The target is a bacterial protein of the hemerythrin family, or possibly one domain of it. Its binding site is a mostly helical surface, with a short piece of loop, where nonpolar side chains lie among charged and polar ones.

Target sequence: MSDIFKWNDEYLIGIDEIDEQHKRLFSIAATFEQAKTDSQSIKALMEVFRYTREHFTLEEEFMKKVNYPGYYEHEQEHETFIDELNDLVADFDNSLEERDKLIALLAHWVVDHICNSDHLISSFVDTKT

The starting design is a 72-residue minibinder that meets this site with its first two helices.

Starting sequence: SEEEKAFFKAMLKIYRLLVKKGKIEAADAFIDFFEELANSGDVEFVREFLKKYGISEEEAEYIIEKLEELLQ

The two are predicted to dock like this:
Amino acid sequence: MSDIFKWNDEYLIGIDEIDEQHKRLFSIAATFEQAKTDSQSIKALMEVFRYTREHFTLEEEFMKKVNYPGYYEHEQEHETFIDELNDLVADFDNSLEERDKLIALLAHWVVDHICNSDHLISSFVDTKT
Amino acid sequence: SEEEKAFFKAMLKIYRLLVKKGKIEAADAFIDFFEELANSGDVEFVREFLKKYGISEEEAEYIIEKLEELLQ
């Protein structure tokens, strides 16, 4: 139904392992949006936590590896997302209202964070080399 | 349906607890076997599952106590 979580090559930042994880995050977010049952929704949310943990770990390790000067600010964005996700899921009842809030959070995180914050990492790497 | 919602909230909270404690292999297995764990209705099945994936007996007991609190 929705195209919010459809992958677009314009989202590539040019760092292969990060780009692959971004594609997986889009897929998992789409799975949550398309879930039809409570069981499917909860499993998809667990997958969101799993892939987010894996992605943030990889991205933060990469930022340290390349000495990205914006590391602290970027890490704070990651922590803010996790806090917001935890707040929304604490009383999650799979109602349309709660689903809409989570979809909006995921859309902001998956699309806007990649487009605005993650590109700064690749831009820094490009200037360093 | 209220009981189902409480169950699903409990499972999500247990998953998040496993991750918080750094028990990543167990957390990943919890996702992979979610339907089997959910349909068991058996605290001992969940306890043995946790121990199979490297959770100490002490930690498994703590997690099971939290599960029981959430289901009540």

All structures and outcomes here come from computation, with nothing measured at the bench. Each step changes the best design so far, called the parent, and is judged against it.

## Step 1: Lys5, Asp28 and Ile31

Tyrosine in place of Lys5, lysine in place of Asp28 and phenylalanine in place of Ile31 give a large predicted loss. In the parent, Lys5 on helix 1 hydrogen-bonds to the backbone of target Asp93. On helix 2, Asp28 forms a salt bridge with target Arg53, and Ile31 rests against target Met46, Glu47 and Arg50.

The variant cannot be placed reliably on the target and is dropped. A lysine facing two arginines plausibly repels them, but the three changes cannot be judged separately.

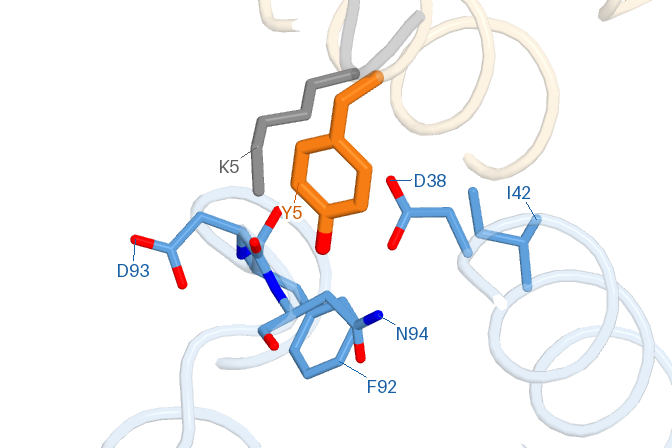
Tyrosine in place of Lys5 near target Asp38, Phe92 and Asp93, with the old side chain gray, the new one orange and target residues blue. In every panel, a dashed line is a polar contact in that particular model; the text counts only contacts that most of the models share.

## Step 2: Arg16

Leucine in place of Arg16 is predicted to be beneficial. The arginine, on helix 1, lies against target Phe49 and Val89 and hydrogen-bonds to Asn86. Leucine keeps only the Phe49 contact, while binder Tyr15 gains a hydrogen bond to the backbone of target Met46. A nonpolar side chain probably suits this greasy patch better than a charged one. This design becomes the parent.

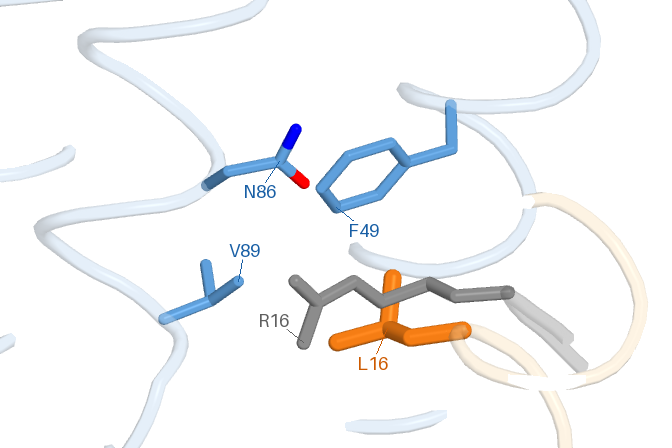
Leucine in place of Arg16, beside target Phe49, Asn86 and Val89.

## Step 3: Tyr15, Phe30 and Glu35

With leucine in place of Tyr15, isoleucine in place of Phe30 and aspartate in place of Glu35, predicted binding is much weaker. Tyr15, on helix 1, covers target Met46 and Phe49, whereas leucine only grazes Ile42 and Met46. On helix 2, position 30 loses its own contact with Met46. Position 35 trades a salt bridge with target Lys43 for a hydrogen bond to the Ser39 backbone, close to the negative Asp38. Both thinner packing and repulsion may contribute, and the parent stays.

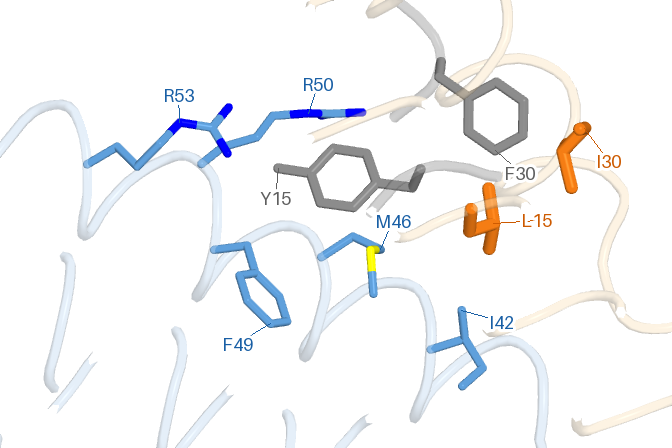
Leucine in place of Tyr15 and isoleucine in place of Phe30, near target Ile42, Met46 and Phe49.

## Step 4: Lys5

Glutamine in place of Lys5 is predicted to be neutral. In the current parent, the lysine forms a salt bridge with target Asp38, while glutamine merely brushes Asp38 and Asp93. That bridge seems to add little, as is common for charge pairs open to water. Lys5 is retained.

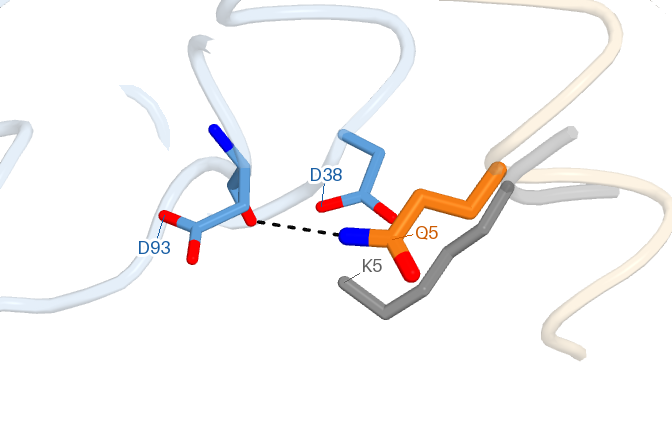
Glutamine in place of Lys5, with target Asp38 and Asp93.

## Step 5: Glu35

Tryptophan in place of Glu35 leaves predicted binding about the same. The salt bridge to target Lys43 gives way to a broad ring lying along Ser39, Gln40 and Lys43. The new packing may offset the lost charge pair, or neither may matter much on this polar stretch. The change is not kept.

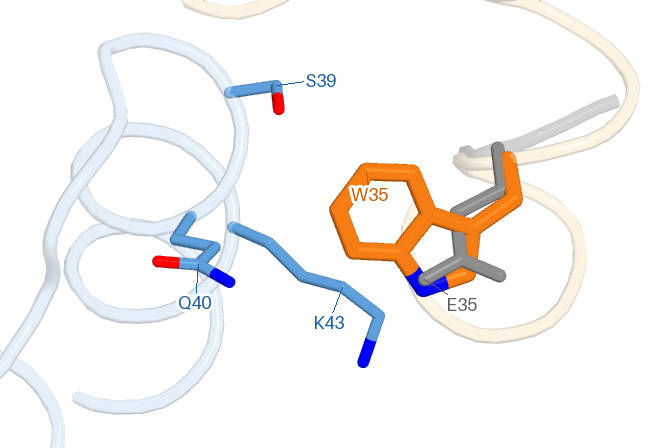
Tryptophan in place of Glu35, beside target Ser39, Gln40 and Lys43.

## Step 6: Leu12, Tyr15 and Asp28

Phenylalanine in place of Leu12, methionine in place of Tyr15 and glutamine in place of Asp28 are together strongly disfavored by the calculation. In the parent, Leu12 on helix 1 meets target Ile42, Tyr15 meets Met46 and Phe49, and Asp28 engages Arg50 and Arg53. The variant adds bulk at the first position, removes a ring at the second and removes a charge at the third. Its modelled complex is too uncertain to show which matters, and it is set aside.

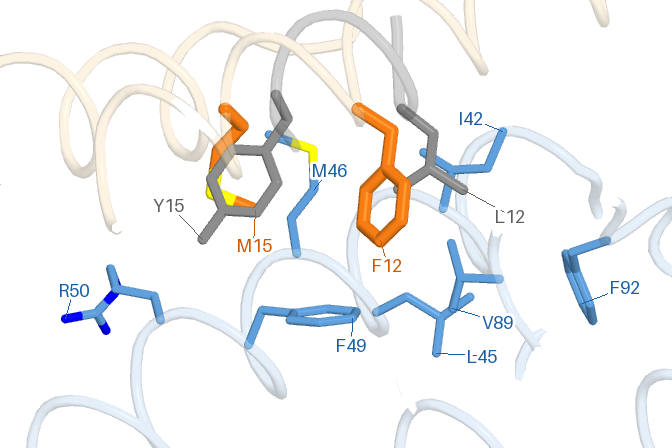
Phenylalanine in place of Leu12 and methionine in place of Tyr15, near target Ile42, Met46, Phe49 and Val89.

## Step 7: Leu12, Tyr15 and Asp28 again

Valine in place of Leu12, arginine in place of Tyr15 and threonine in place of Asp28 produce a large predicted loss. No dependable arrangement of the two proteins emerges. Judging from the parent, arginine would bring a charge onto target Met46 and Phe49, valine might fall short of Ile42, and threonine could not form the salt bridge with Arg53. Any of these could be costly, and none is carried forward.

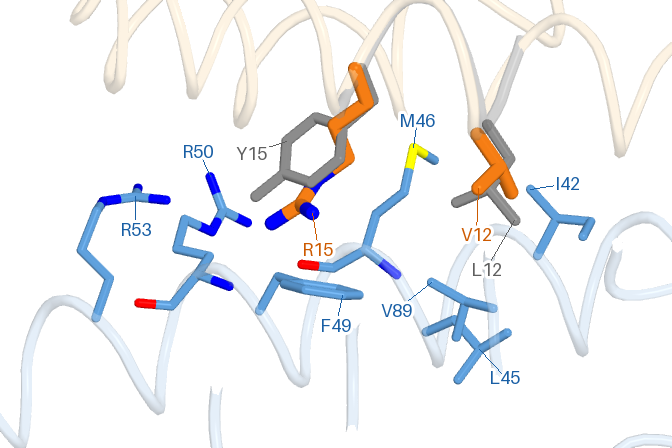
Arginine in place of Tyr15 and valine in place of Leu12, laid onto the parent's pose near target Ile42, Met46, Phe49 and Arg50.

## Step 8: Phe8

The calculation is indifferent to tyrosine in place of Phe8. Either ring on helix 1 lies against target Asp38 and Ser39, and tyrosine also reaches Ile42. Binder Lys5 regains its hydrogen bond to the backbone of target Asp93. Added contacts thus need not bring a predicted gain, and the parent is unchanged.

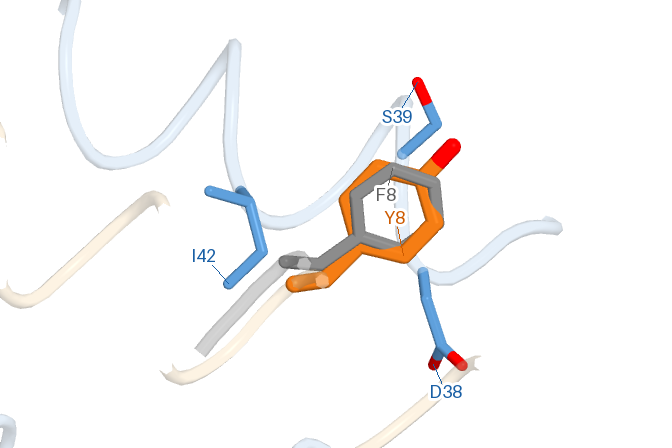
Tyrosine in place of Phe8, with target Asp38, Ser39 and Ile42.

## Step 9: Phe8, Lys13 and Ile24

Glutamate in place of Phe8, valine in place of Lys13 and phenylalanine in place of Ile24 give a predicted gain. The contacts do not readily explain it. Glu8 still touches target Ser39 but sits near the like charge of Asp38, and position 13 on helix 1 gives up a salt bridge with target Asp91.

On helix 2, Phe24 lies against target Arg53 as isoleucine does, and an aromatic ring may be the better partner for arginine's flat, positive end. Binder Lys9 also gains a hydrogen bond to the backbone of target Phe92, and binder Leu12 reaches Val89. No single change can take the credit, and all three pass into the new parent.

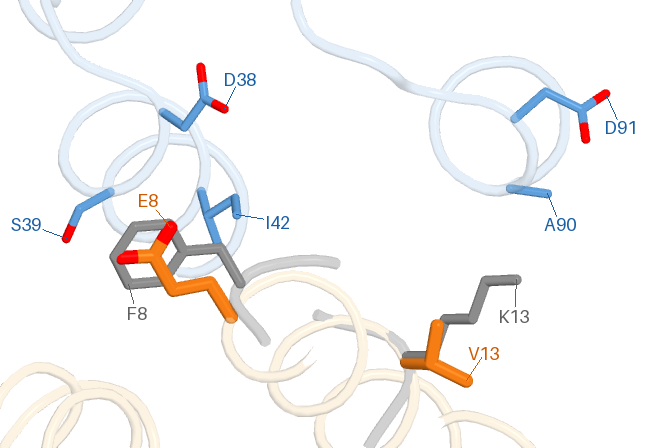
Glutamate in place of Phe8 and valine in place of Lys13, near target Asp38, Ser39 and Asp91.

## Step 10: Leu16

Glutamate in place of Leu16 is predicted to be deleterious. The contact with target Phe49 disappears, leaving only glancing contact with Asn86 and Val89, and binder Lys9 loses its hydrogen bond to Phe92. Leucine has now outperformed both a positive and a negative residue here, which suggests a preference for nonpolar chemistry. Leu16 stays.

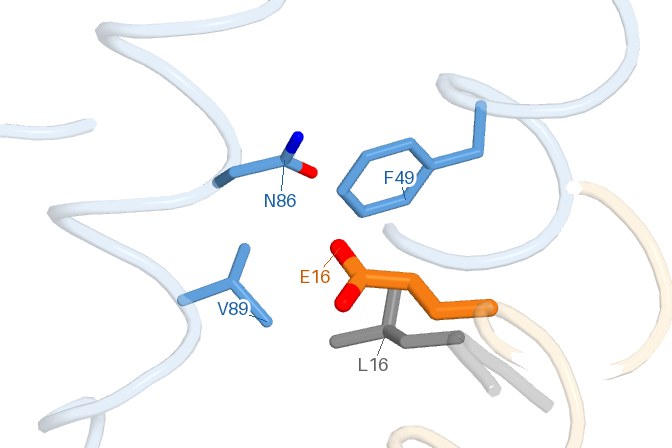
Glutamate in place of Leu16, beside target Phe49, Asn86 and Val89.

## Step 11: Leucine at position 15

With leucine in place of Tyr15 as the only change, predicted binding is far weaker. The parent's tyrosine lies on target Met46 and Phe49 and hydrogen-bonds to the backbones of Met46 and Arg50. The variant finds no well-defined position on the target and is discarded. Being nonpolar is apparently not enough here, although this step cannot tell the loss of the ring from the loss of the hydroxyl.

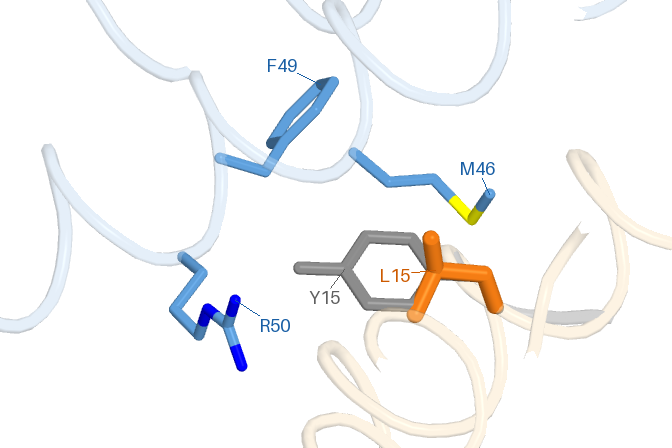
Leucine in place of Tyr15, laid onto the parent's pose with target Met46, Phe49 and Arg50.

## Step 12: Glutamate at position 15

Glutamate in place of Tyr15 is heavily disfavored by the calculation. The modelled complex is too doubtful for its contacts to be read. Glutamate might in principle pair with target Arg50, but it would replace a ring with a charge beside the nonpolar Met46 and Phe49, where shedding water is probably expensive. The parent stands.

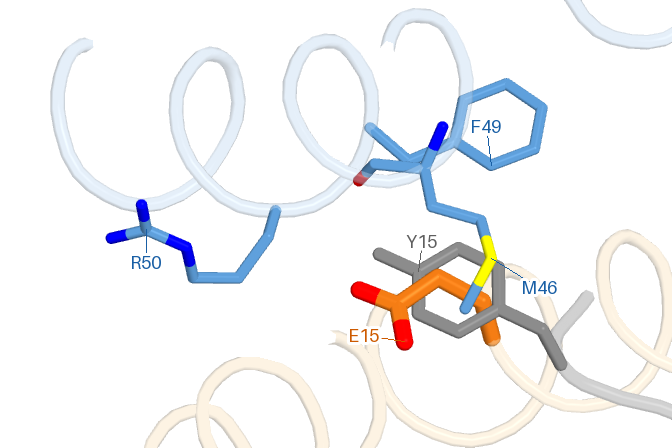
Glutamate in place of Tyr15, near target Met46, Phe49 and Arg50.

## Step 13: Phenylalanine at position 15

With phenylalanine in place of Tyr15, predicted binding is stronger. The ring stays against target Met46 and Phe49 while the backbone hydrogen bonds vanish, and binder Leu16 gains contact with target Ala90. Taken with leucine and glutamate, this points to the ring as the important feature. The hydroxyl's bonds may not repay the cost of burying it. Phe15 is carried forward.

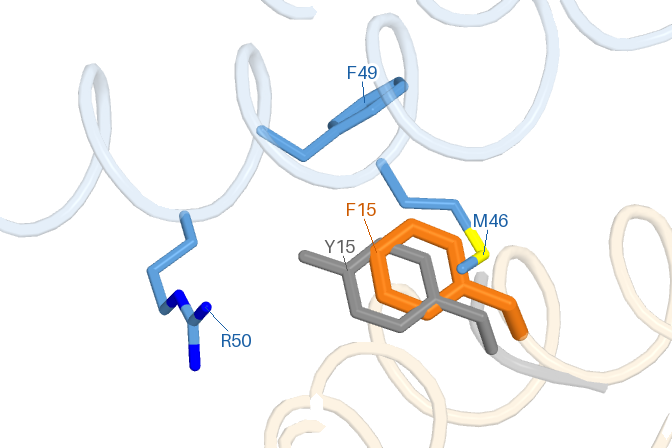
Phenylalanine in place of Tyr15, near target Met46, Phe49 and Arg50.

## Step 14: Phe34

Methionine in place of Phe34 brings a large predicted loss. From helix 2, the ring spans target Ser39, Ile42, Lys43 and Met46, of which methionine retains only Met46. The binder shifts: Glu8 pairs with target Lys43, but Leu12 leaves target Val89 and Leu16 leaves Phe49. A broad, rigid ring seems to seat the binder in a way that a flexible chain does not. Phe34 is kept.

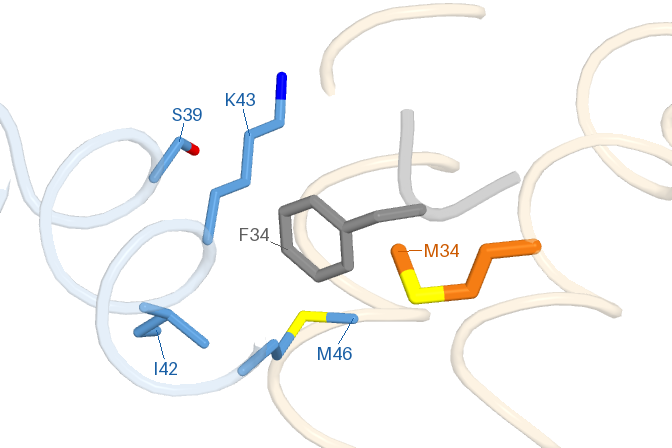
Methionine in place of Phe34, with target Ser39, Ile42, Lys43 and Met46.

## Step 15: Glu8

Leucine in place of Glu8 is predicted to be neutral. It keeps the contact with target Ser39 and adds Asp38, while binder Leu16 loses touch with target Ala90. The negative charge at position 8 therefore appears dispensable, but with nothing gained, Glu8 remains.

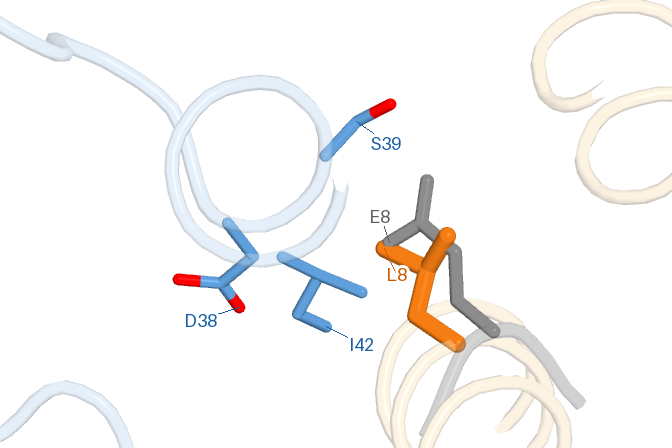
Leucine in place of Glu8, beside target Asp38, Ser39 and Ile42.

## Step 16: Lys9

Phenylalanine in place of Lys9 yields neither a predicted gain nor a loss, and is not adopted. This helix 1 position gives up its hydrogen bond to the backbone of target Phe92 and leans on Asp38 instead. The binder shifts, with the same exchange of contacts at Glu8, Leu12 and Leu16 as in step 14. That hints that the loss there owes more to the missing Phe34 ring than to the movement itself.

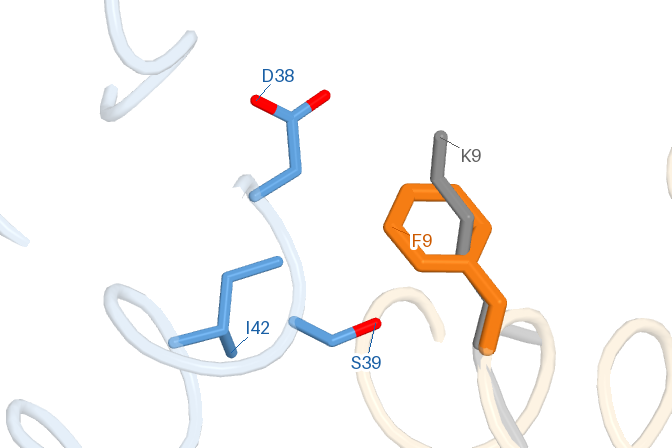
Phenylalanine in place of Lys9, with the parent laid onto the new pose near target Asp38, Ser39 and Ile42.

## Step 17: Phe15, Ile31 and Phe34

Tyrosine in place of Phe15, methionine in place of Ile31 and glutamate in place of Phe34 are together predicted to be highly deleterious. All three parent residues touch target Met46, and the variant has no trustworthy placement. Steps 13 and 14 make positions 15 and 34 plausible causes, while the effect of methionine at 31 is unknown. The parent is retained.

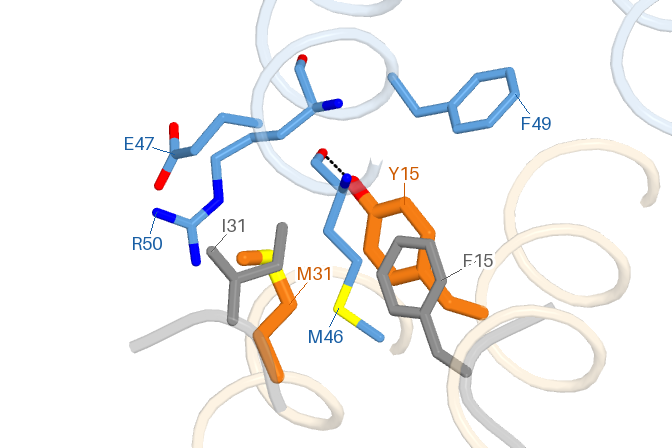
Methionine in place of Ile31 and tyrosine in place of Phe15, near target Met46, Glu47, Phe49 and Arg50.

## What the predictions favor

The best design is the one from step 13, with a confidently modelled interface and far stronger predicted binding than the start. Its changed residues are Glu8, Val13, Phe15, Leu16 and Phe24.

Final sequence: SEEEKAFEKAMLVIFLLLVKKGKFEAADAFIDFFEELANSGDVEFVREFLKKYGISEEEAEYIIEKLEELLQ

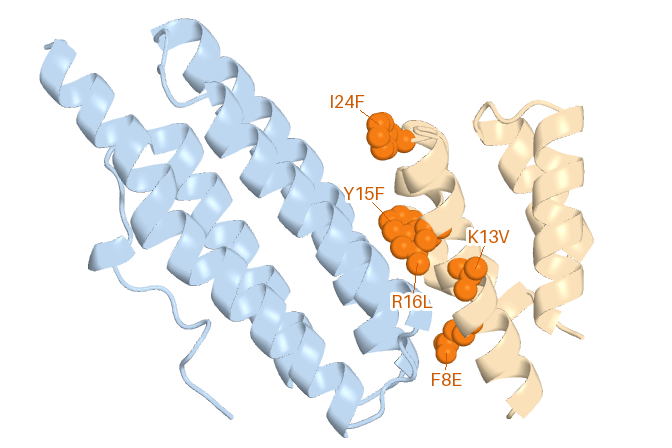
The whole final complex, with the target pale blue, the binder pale orange and the side chains that differ from the start as orange spheres.

The predictions favor a nonpolar binder face over target Ile42, Met46, Phe49 and Val89. The clearest preferences are aromatic rings at binder positions 15 and 34, with phenylalanine ahead of tyrosine at 15, and leucine over a charged residue at 16. Binder Leu12 and Ile31 complete this face. Beside it, binder Phe24 and Asp28 meet target Arg53, and binder Asp32 pairs with target Arg50. These supporting residues look well matched, though none is tested alone.

Binder positions 5, 8, 9 and 35 tolerate the single changes tried and seem to offer more freedom. What the predictions disfavor is removing either central ring or placing a charge against the target's nonpolar patch.